The target is an anti-sigma factor antagonist from Streptomyces: MGAMMRHPTYDIRERTVNDNTVIELSGELDLMASTELVACLDAVCEAVPSRLVLDLRRVTFLDCSGLALLCRIRNRLAGGRGQLLLVLDDTRHRRLLRLTGLSDTFDIVTDVATALTRTSPPGRSDTSADGGI

The starting binder is a nanobody (VHH): QVQLQESGGGSVQPGGSLTLSCAASGYPFSTLSMGWFRQAPGKENEGVAAISHSGGFTTYADSVKGRFTISRDNAKDTVYLRMNSLKPEDTAIYYCASTRWFRRGFEGFDYWGQGTQVTVSS

Structure prediction before any mutation:
Amino acid sequence: MGAMMRHPTYDIRERTVNDNTVIELSGELDLMASTELVACLDAVCEAVPSRLVLDLRRVTFLDCSGLALLCRIRNRLAGGRGQLLLVLDDTRHRRLLRLTGLSDTFDIVTDVATALTRTSPPGRSDTSADGGI
Amino acid sequence: QVQLQESGGGSVQPGGSLTLSCAASGYPFSTLSMGWFRQAPGKENEGVAAISHSGGFTTYADSVKGRFTISRDNAKDTVYLRMNSLKPEDTAIYYCASTRWFRRGFEGFDYWGQGTQVTVSS
């Protein structure tokens, strides 16, 4: 099979929604994808003002290399006082985060609209607010 | 409505360099992904380079990789194409284009400039 017959193992889309950068990742976030995406995502982190939304709902495979990439992005944004929001509704990937001890590391929501309205401080897990009335 | 105006075209010798500029107006530039396309006489439009609105993702046609660099300056609402090591086959009208979303490849560009001529004499 030549290069033109090779299917990409992952894809990306980037757009703006309500002045927030939203990146959709799809396919396999393995070592190859993570290696290729590092420089691009580092540049995104430098350019965004405060919030980056990564939509992972179309990711079909996520391993330790993909998790390391996500951690790198979070750390870079936190260093610039930014926030990473993950959009993730796949039970397998949520379980992977739980089993690796990373569930509390990320702000995770199930849809982009919720990510765009999130007001939680960076680096804090959501807790119920008893002042709801 | 987005309005795009290219500049910087001209004639150069083979091996020379040019930088094209495209100024955008009429829409928030920081939300637009930008691309450069070219059309040689008698040929179809082809994508040359594209850059996402954040500047984090770029795509290049294989024929220009290593020679051309796309960049953007959101403070000046401008996208650039720096063209080095120019060849006669780079002779074309170069068009700036914009899209509200970026993906790999050269699809989905909705608004186009009027083009600027680049001529590389052999």

The site combines the target's strand from Tyr10 to Thr16, the nearby strand residues Thr21 and Ile23, and a helix face bearing Cys40, Leu41 and Val44. In the binder's CDR2, Ser52, His53 and Ser54 hydrogen-bond to target Glu14, while Phe57 lies between strands and helix. CDR3 runs along the strand, and Thr31 of CDR1 rests against target Thr16. Residues are numbered sequentially along each chain, without an antibody scheme. All structures and outcomes here are computed rather than measured.

## Design 1: S54I

The CDR2 mutation S54I is predicted to weaken binding. Ser54 hydrogen-bonds to target Glu14 through its backbone and side chain, whereas the isoleucine variant cannot be placed reliably on the target. Exchanging a hydroxyl for a larger hydrocarbon probably deprives the carboxylate of a partner. The starting design remains the running best.

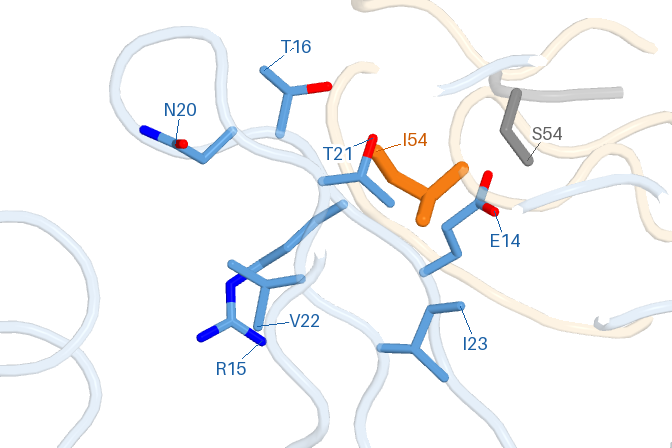
S54I overlaid on the starting pose near target Glu14, Thr16 and Thr21, with the old side chain gray, the new one orange and target residues blue. Dashes in these pictures mark polar contacts in a single prediction; the text goes by what most predictions agree on, which may be fewer bonds.

## Design 2: S54T

With S54T, predicted binding is improved. Threonine keeps serine's hydrogen bonds to target Glu14 and adds packing against Glu14, Val44 and Ala47. Its extra methyl group seems to bring the nonpolar helix face within reach without sacrificing the hydroxyl. This design becomes the running best.

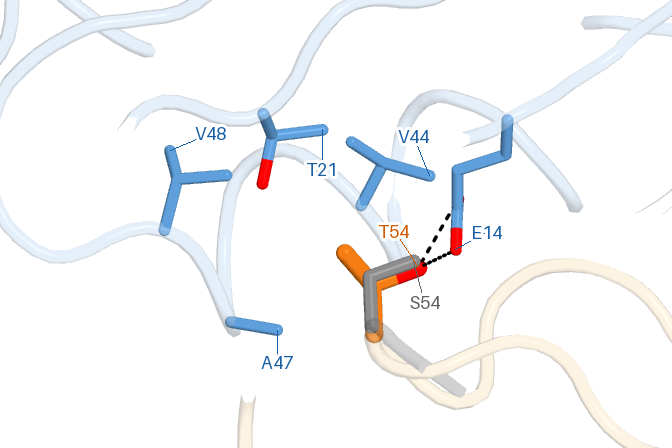
S54T beside target Glu14, Val44 and Ala47.

## Design 3: H53Y

Next door in CDR2, H53Y is expected to reduce affinity greatly. In the running best, His53 hydrogen-bonds to target Glu14, Thr16 and Thr21 and lies against these residues and Arg15. Tyrosine yields no dependable binding mode, perhaps because its longer ring does not fit this polar patch. The mutation is discarded.

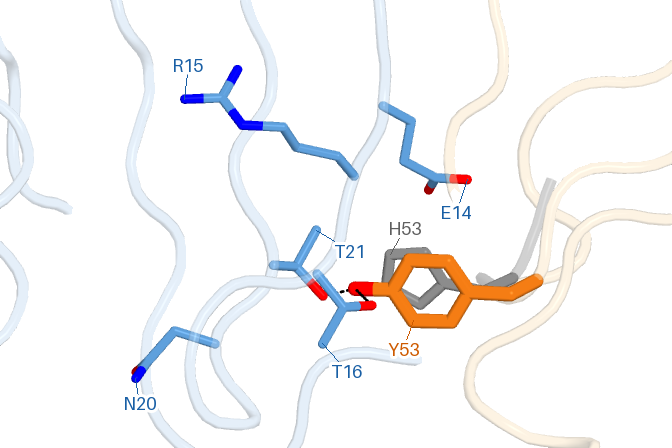
H53Y with target Glu14, Arg15, Thr16 and Thr21.

## Design 4: T54G

T54G comes out far behind in the prediction. The binder sits differently on the target, and threonine's contacts with target Glu14, Val44 and Ala47 give way to a hydrogen bond from the glycine backbone to target Glu36. This suggests that the Thr54 side chain, which is retained, helps hold CDR2 at its site.

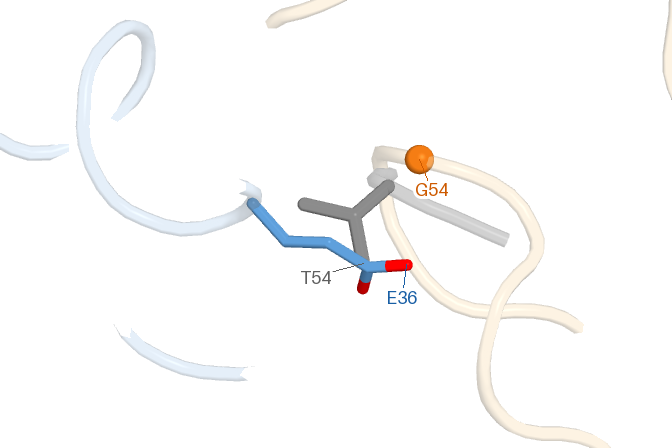
T54G near target Glu36, with the old and new binders superimposed.

## Design 5: H53G

H53G is predicted to strengthen binding. Glycine keeps the backbone hydrogen bond to target Glu14 but gives up all of histidine's side-chain contacts, and binder Arg104 loses a hydrogen bond to the backbone of target Tyr10. These losses do not explain the gain, although glycine may relieve crowding or let the loop turn more easily. H53G joins S54T in the running best.

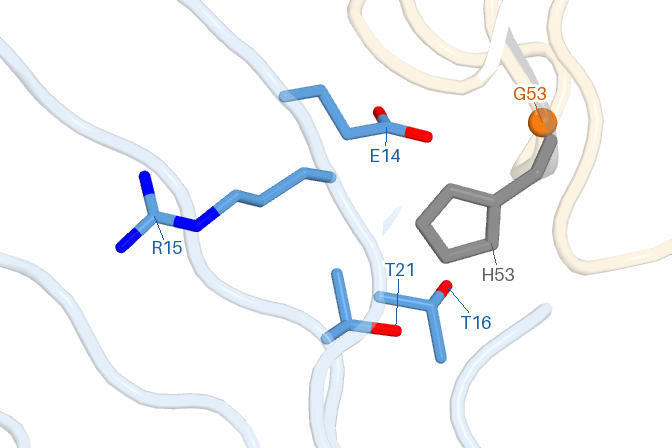
H53G alongside target Glu14, Arg15, Thr16 and Thr21.

## Design 6: F57Y

With F57Y in CDR2, the nanobody is expected to be a much weaker binder. Phe57 nestles among target Ile12, Ile23, Leu37, Cys40, Leu41 and Val44, while the tyrosine variant has no convincing placement. The added hydroxyl would probably have to shed water in this hydrophobic pocket without finding a good partner. Phe57 stays.

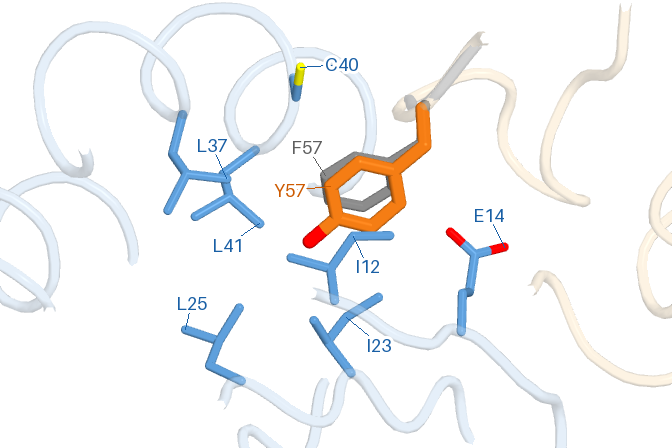
F57Y overlaid on the earlier pose, among target Ile12, Ile23, Leu37, Cys40 and Leu41.

## Design 7: G53R

Predicted binding is sharply reduced by G53R. Gly53 engages target Glu14 through its backbone alone, and with arginine the complex becomes uncertain. Although a positive charge might seem suited to a nearby glutamate, arginine and tyrosine both fare badly here, which points to limited room. Glycine is kept.

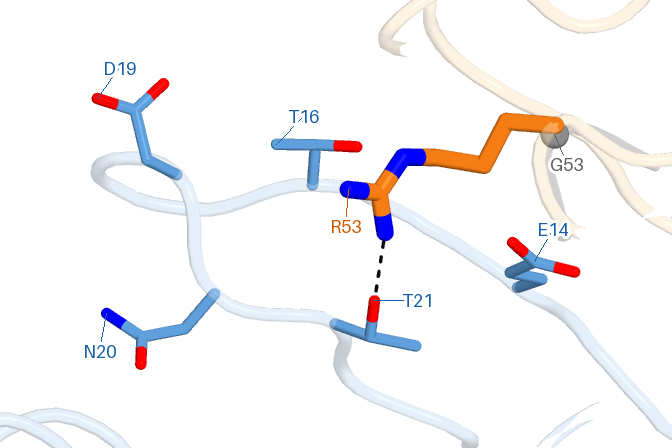
G53R near target Glu14, Thr16, Asp19 and Thr21.

## Design 8: R104Y

In CDR3, R104Y leaves predicted binding essentially unchanged. Arginine hydrogen-bonds to target Tyr10, whereas tyrosine leans against target Ile12. A polar contact appears to be traded for a nonpolar one of similar worth, and the running best keeps Arg104.

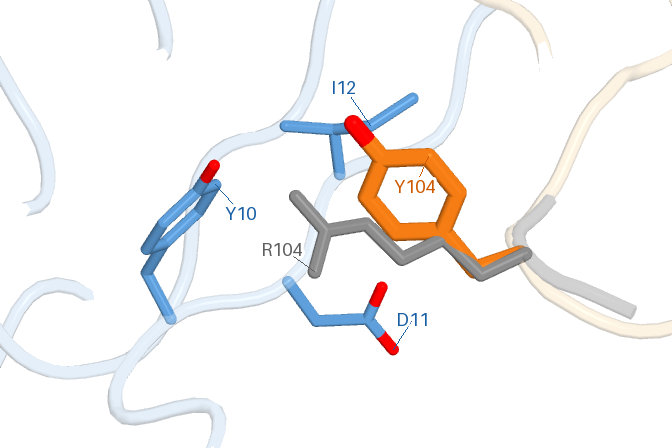
R104Y with target Tyr10, Asp11 and Ile12.

## Design 9: G56W

G56W, in CDR2, is predicted to weaken binding severely. Gly56 only grazes Cys40, Ala43 and Val44 on the target helix, and no reliable complex emerges with tryptophan. Light contact need not mean spare room: the loop probably passes too close to the helix to admit an indole ring. Gly56 remains.

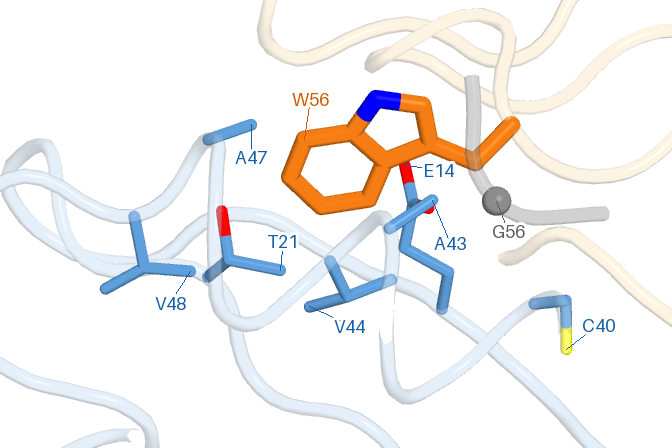
G56W beside target Cys40, Ala43 and Val44.

## Design 10: T31S

The CDR1 mutation T31S comes out about level in the prediction. Serine rests against target Thr16 as threonine does, and binder Arg104 regains its hydrogen bond to the backbone of target Tyr10. The methyl group at position 31 seems to matter little, and the mutation is not carried forward.

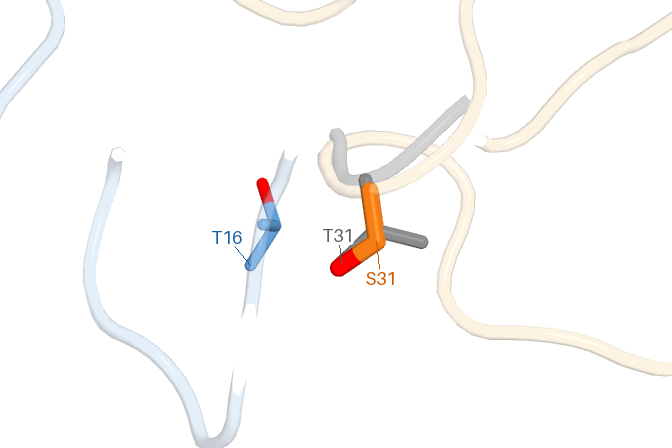
T31S next to target Thr16.

## Design 11: R103H

With R103H in CDR3, predicted binding is about the same. Arg103 lies against target Arg13, bringing like charges together, while histidine only brushes target Ile12 and Arg13. Relief of repulsion may be offset by the loss of packing. Arg103 stays in the running best.

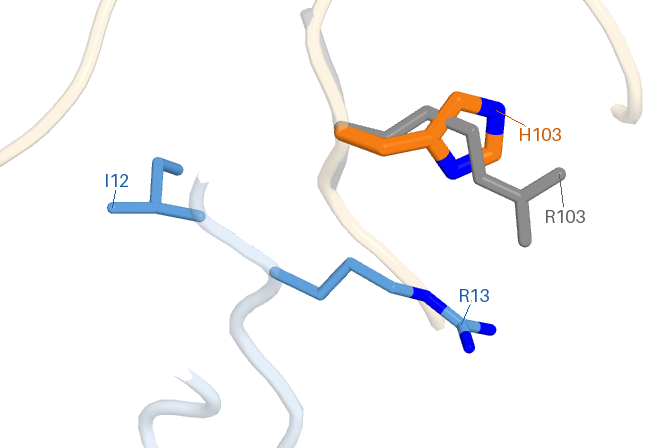
R103H with target Ile12 and Arg13.

## Design 12: F102R

F102R, also in CDR3, is expected to reduce affinity substantially. Phe102 covers target Ile12 and forms a main-chain hydrogen bond with the backbone of target Glu14, but the arginine variant has no well-defined position. A flexible, charged side chain is probably a poor match for isoleucine, and losing the ring may also unsettle the backbone pairing. Phe102 is retained.

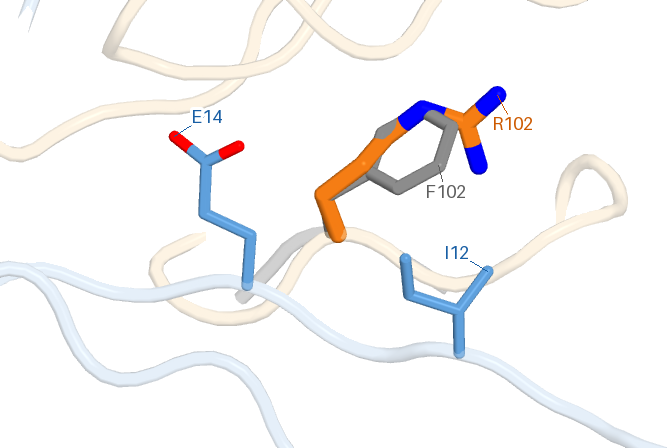
F102R beside target Ile12 and Glu14.

## Design 13: T54Y

Back in CDR2, T54Y is expected to give a far weaker binder. Thr54 links target Glu14 with Val44 and Ala47, whereas tyrosine leaves the binding mode unresolved. Tyrosine also has a hydroxyl, but carries it at the end of a large ring, probably too far out to serve the same role. The running best is unaltered.

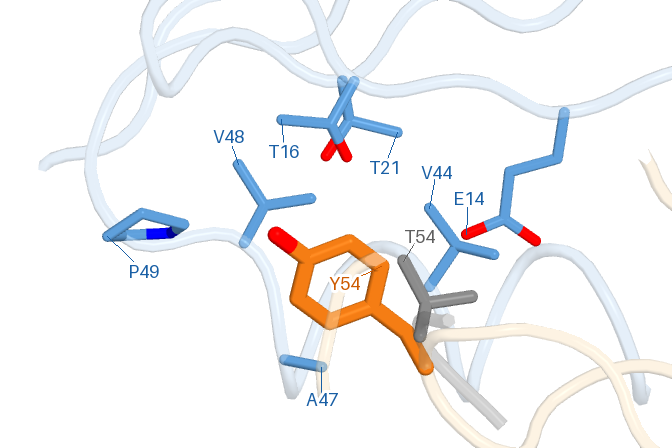
T54Y among target Glu14, Thr21, Val44 and Ala47.

## Design 14: T54R

T54R falls far behind the running best in the prediction. No credible arrangement replaces threonine's hydrogen bonds to target Glu14 and its contact with the helix. Arginine could in principle pair with glutamate, but the variants at this position together suggest a need for a small side chain with a hydroxyl near the backbone. Thr54 stays.

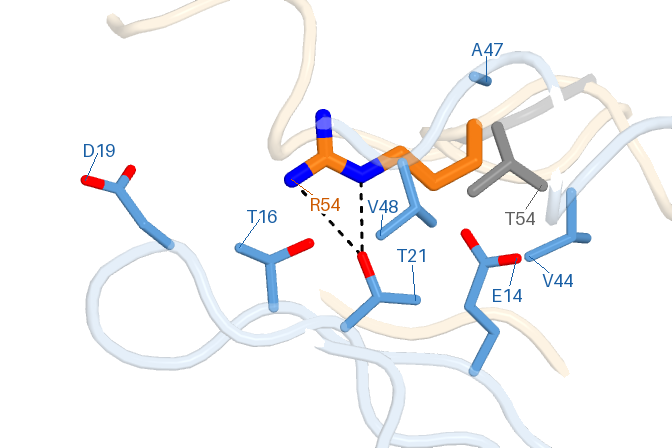
T54R with target Glu14, Asp19, Val44 and Ala47.

## Design 15: R100E

The CDR3 charge reversal R100E is expected to enhance affinity. Arg100 makes only glancing contact with target Glu14, Arg15 and Thr16, and glutamate likewise just skims Glu14 and Arg15. The neighbouring binder residue Trp101, however, gains packing against target Glu14 and Glu24. The benefit may therefore be indirect, with less repulsion near target Arg15 letting the loop settle closer. R100E enters the running best.

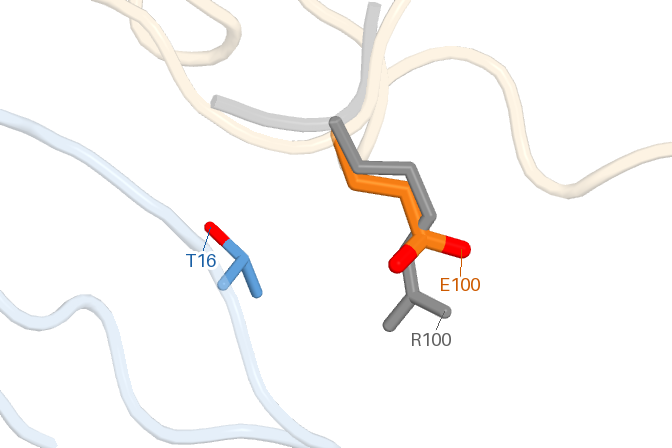
R100E near target Thr16.

## Design 16: S52V

With S52V in CDR2, predicted binding is greatly reduced. Ser52 touches target Glu14 and hydrogen-bonds to it, while the valine variant cannot be positioned with confidence. Valine's branched side chain offers no hydrogen bond and may also crowd the carboxylate. Ser52 is kept.

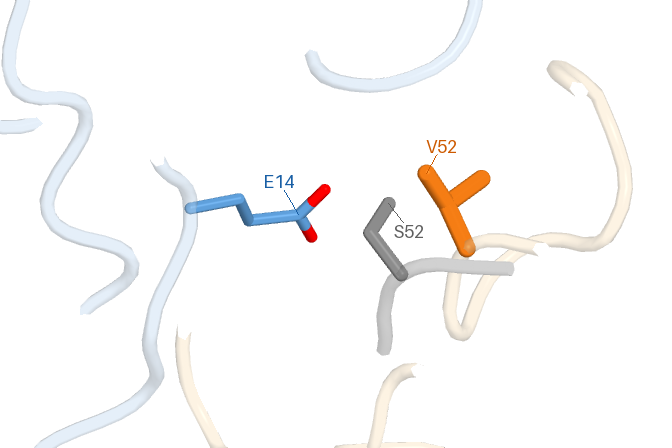
S52V next to target Glu14.

## What the predictions favor

The best design overall carries H53G, S54T and R100E: QVQLQESGGGSVQPGGSLTLSCAASGYPFSTLSMGWFRQAPGKENEGVAAISGTGGFTTYADSVKGRFTISRDNAKDTVYLRMNSLKPEDTAIYYCASTEWFRRGFEGFDYWGQGTQVTVSS

It is expected to be a much stronger binder than the starting nanobody, although its interface is modelled with only moderate confidence.

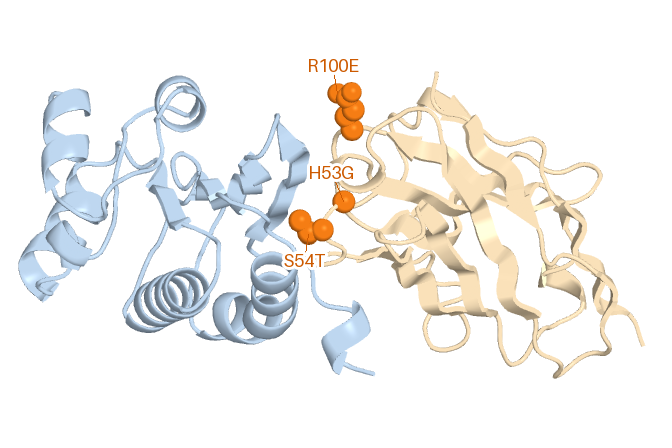
The whole final complex, with the target pale blue, the binder pale orange and the side chains that differ from the start as orange spheres.

The predictions favor a compact CDR2 that surrounds target Glu14 with hydrogen bonds. Binder positions 52 and 54 do best with small hydroxyl side chains: serine at 52, and at 54 threonine, which also reaches target Val44 and Ala47. Glycine is the best residue tried at 53, where a backbone hydrogen bond appears sufficient, and is preferred to tryptophan at 56, beside the helix.

Aromatic residues supply much of the packing. Binder Phe57 occupies the hydrophobic pocket between strands and helix, and Phe102 covers target Ile12 while pairing with the strand's backbone. Binder Trp101, itself never mutated, packs more broadly when position 100 is glutamate rather than arginine. Positions 31, 103 and 104 each accept the one alternative tried, with little predicted effect.

The predictions disfavor large side chains at binder positions 53, 54 and 56, loss of the hydroxyl at 52 or 54, an added hydroxyl at 57, and arginine in place of the ring at 102.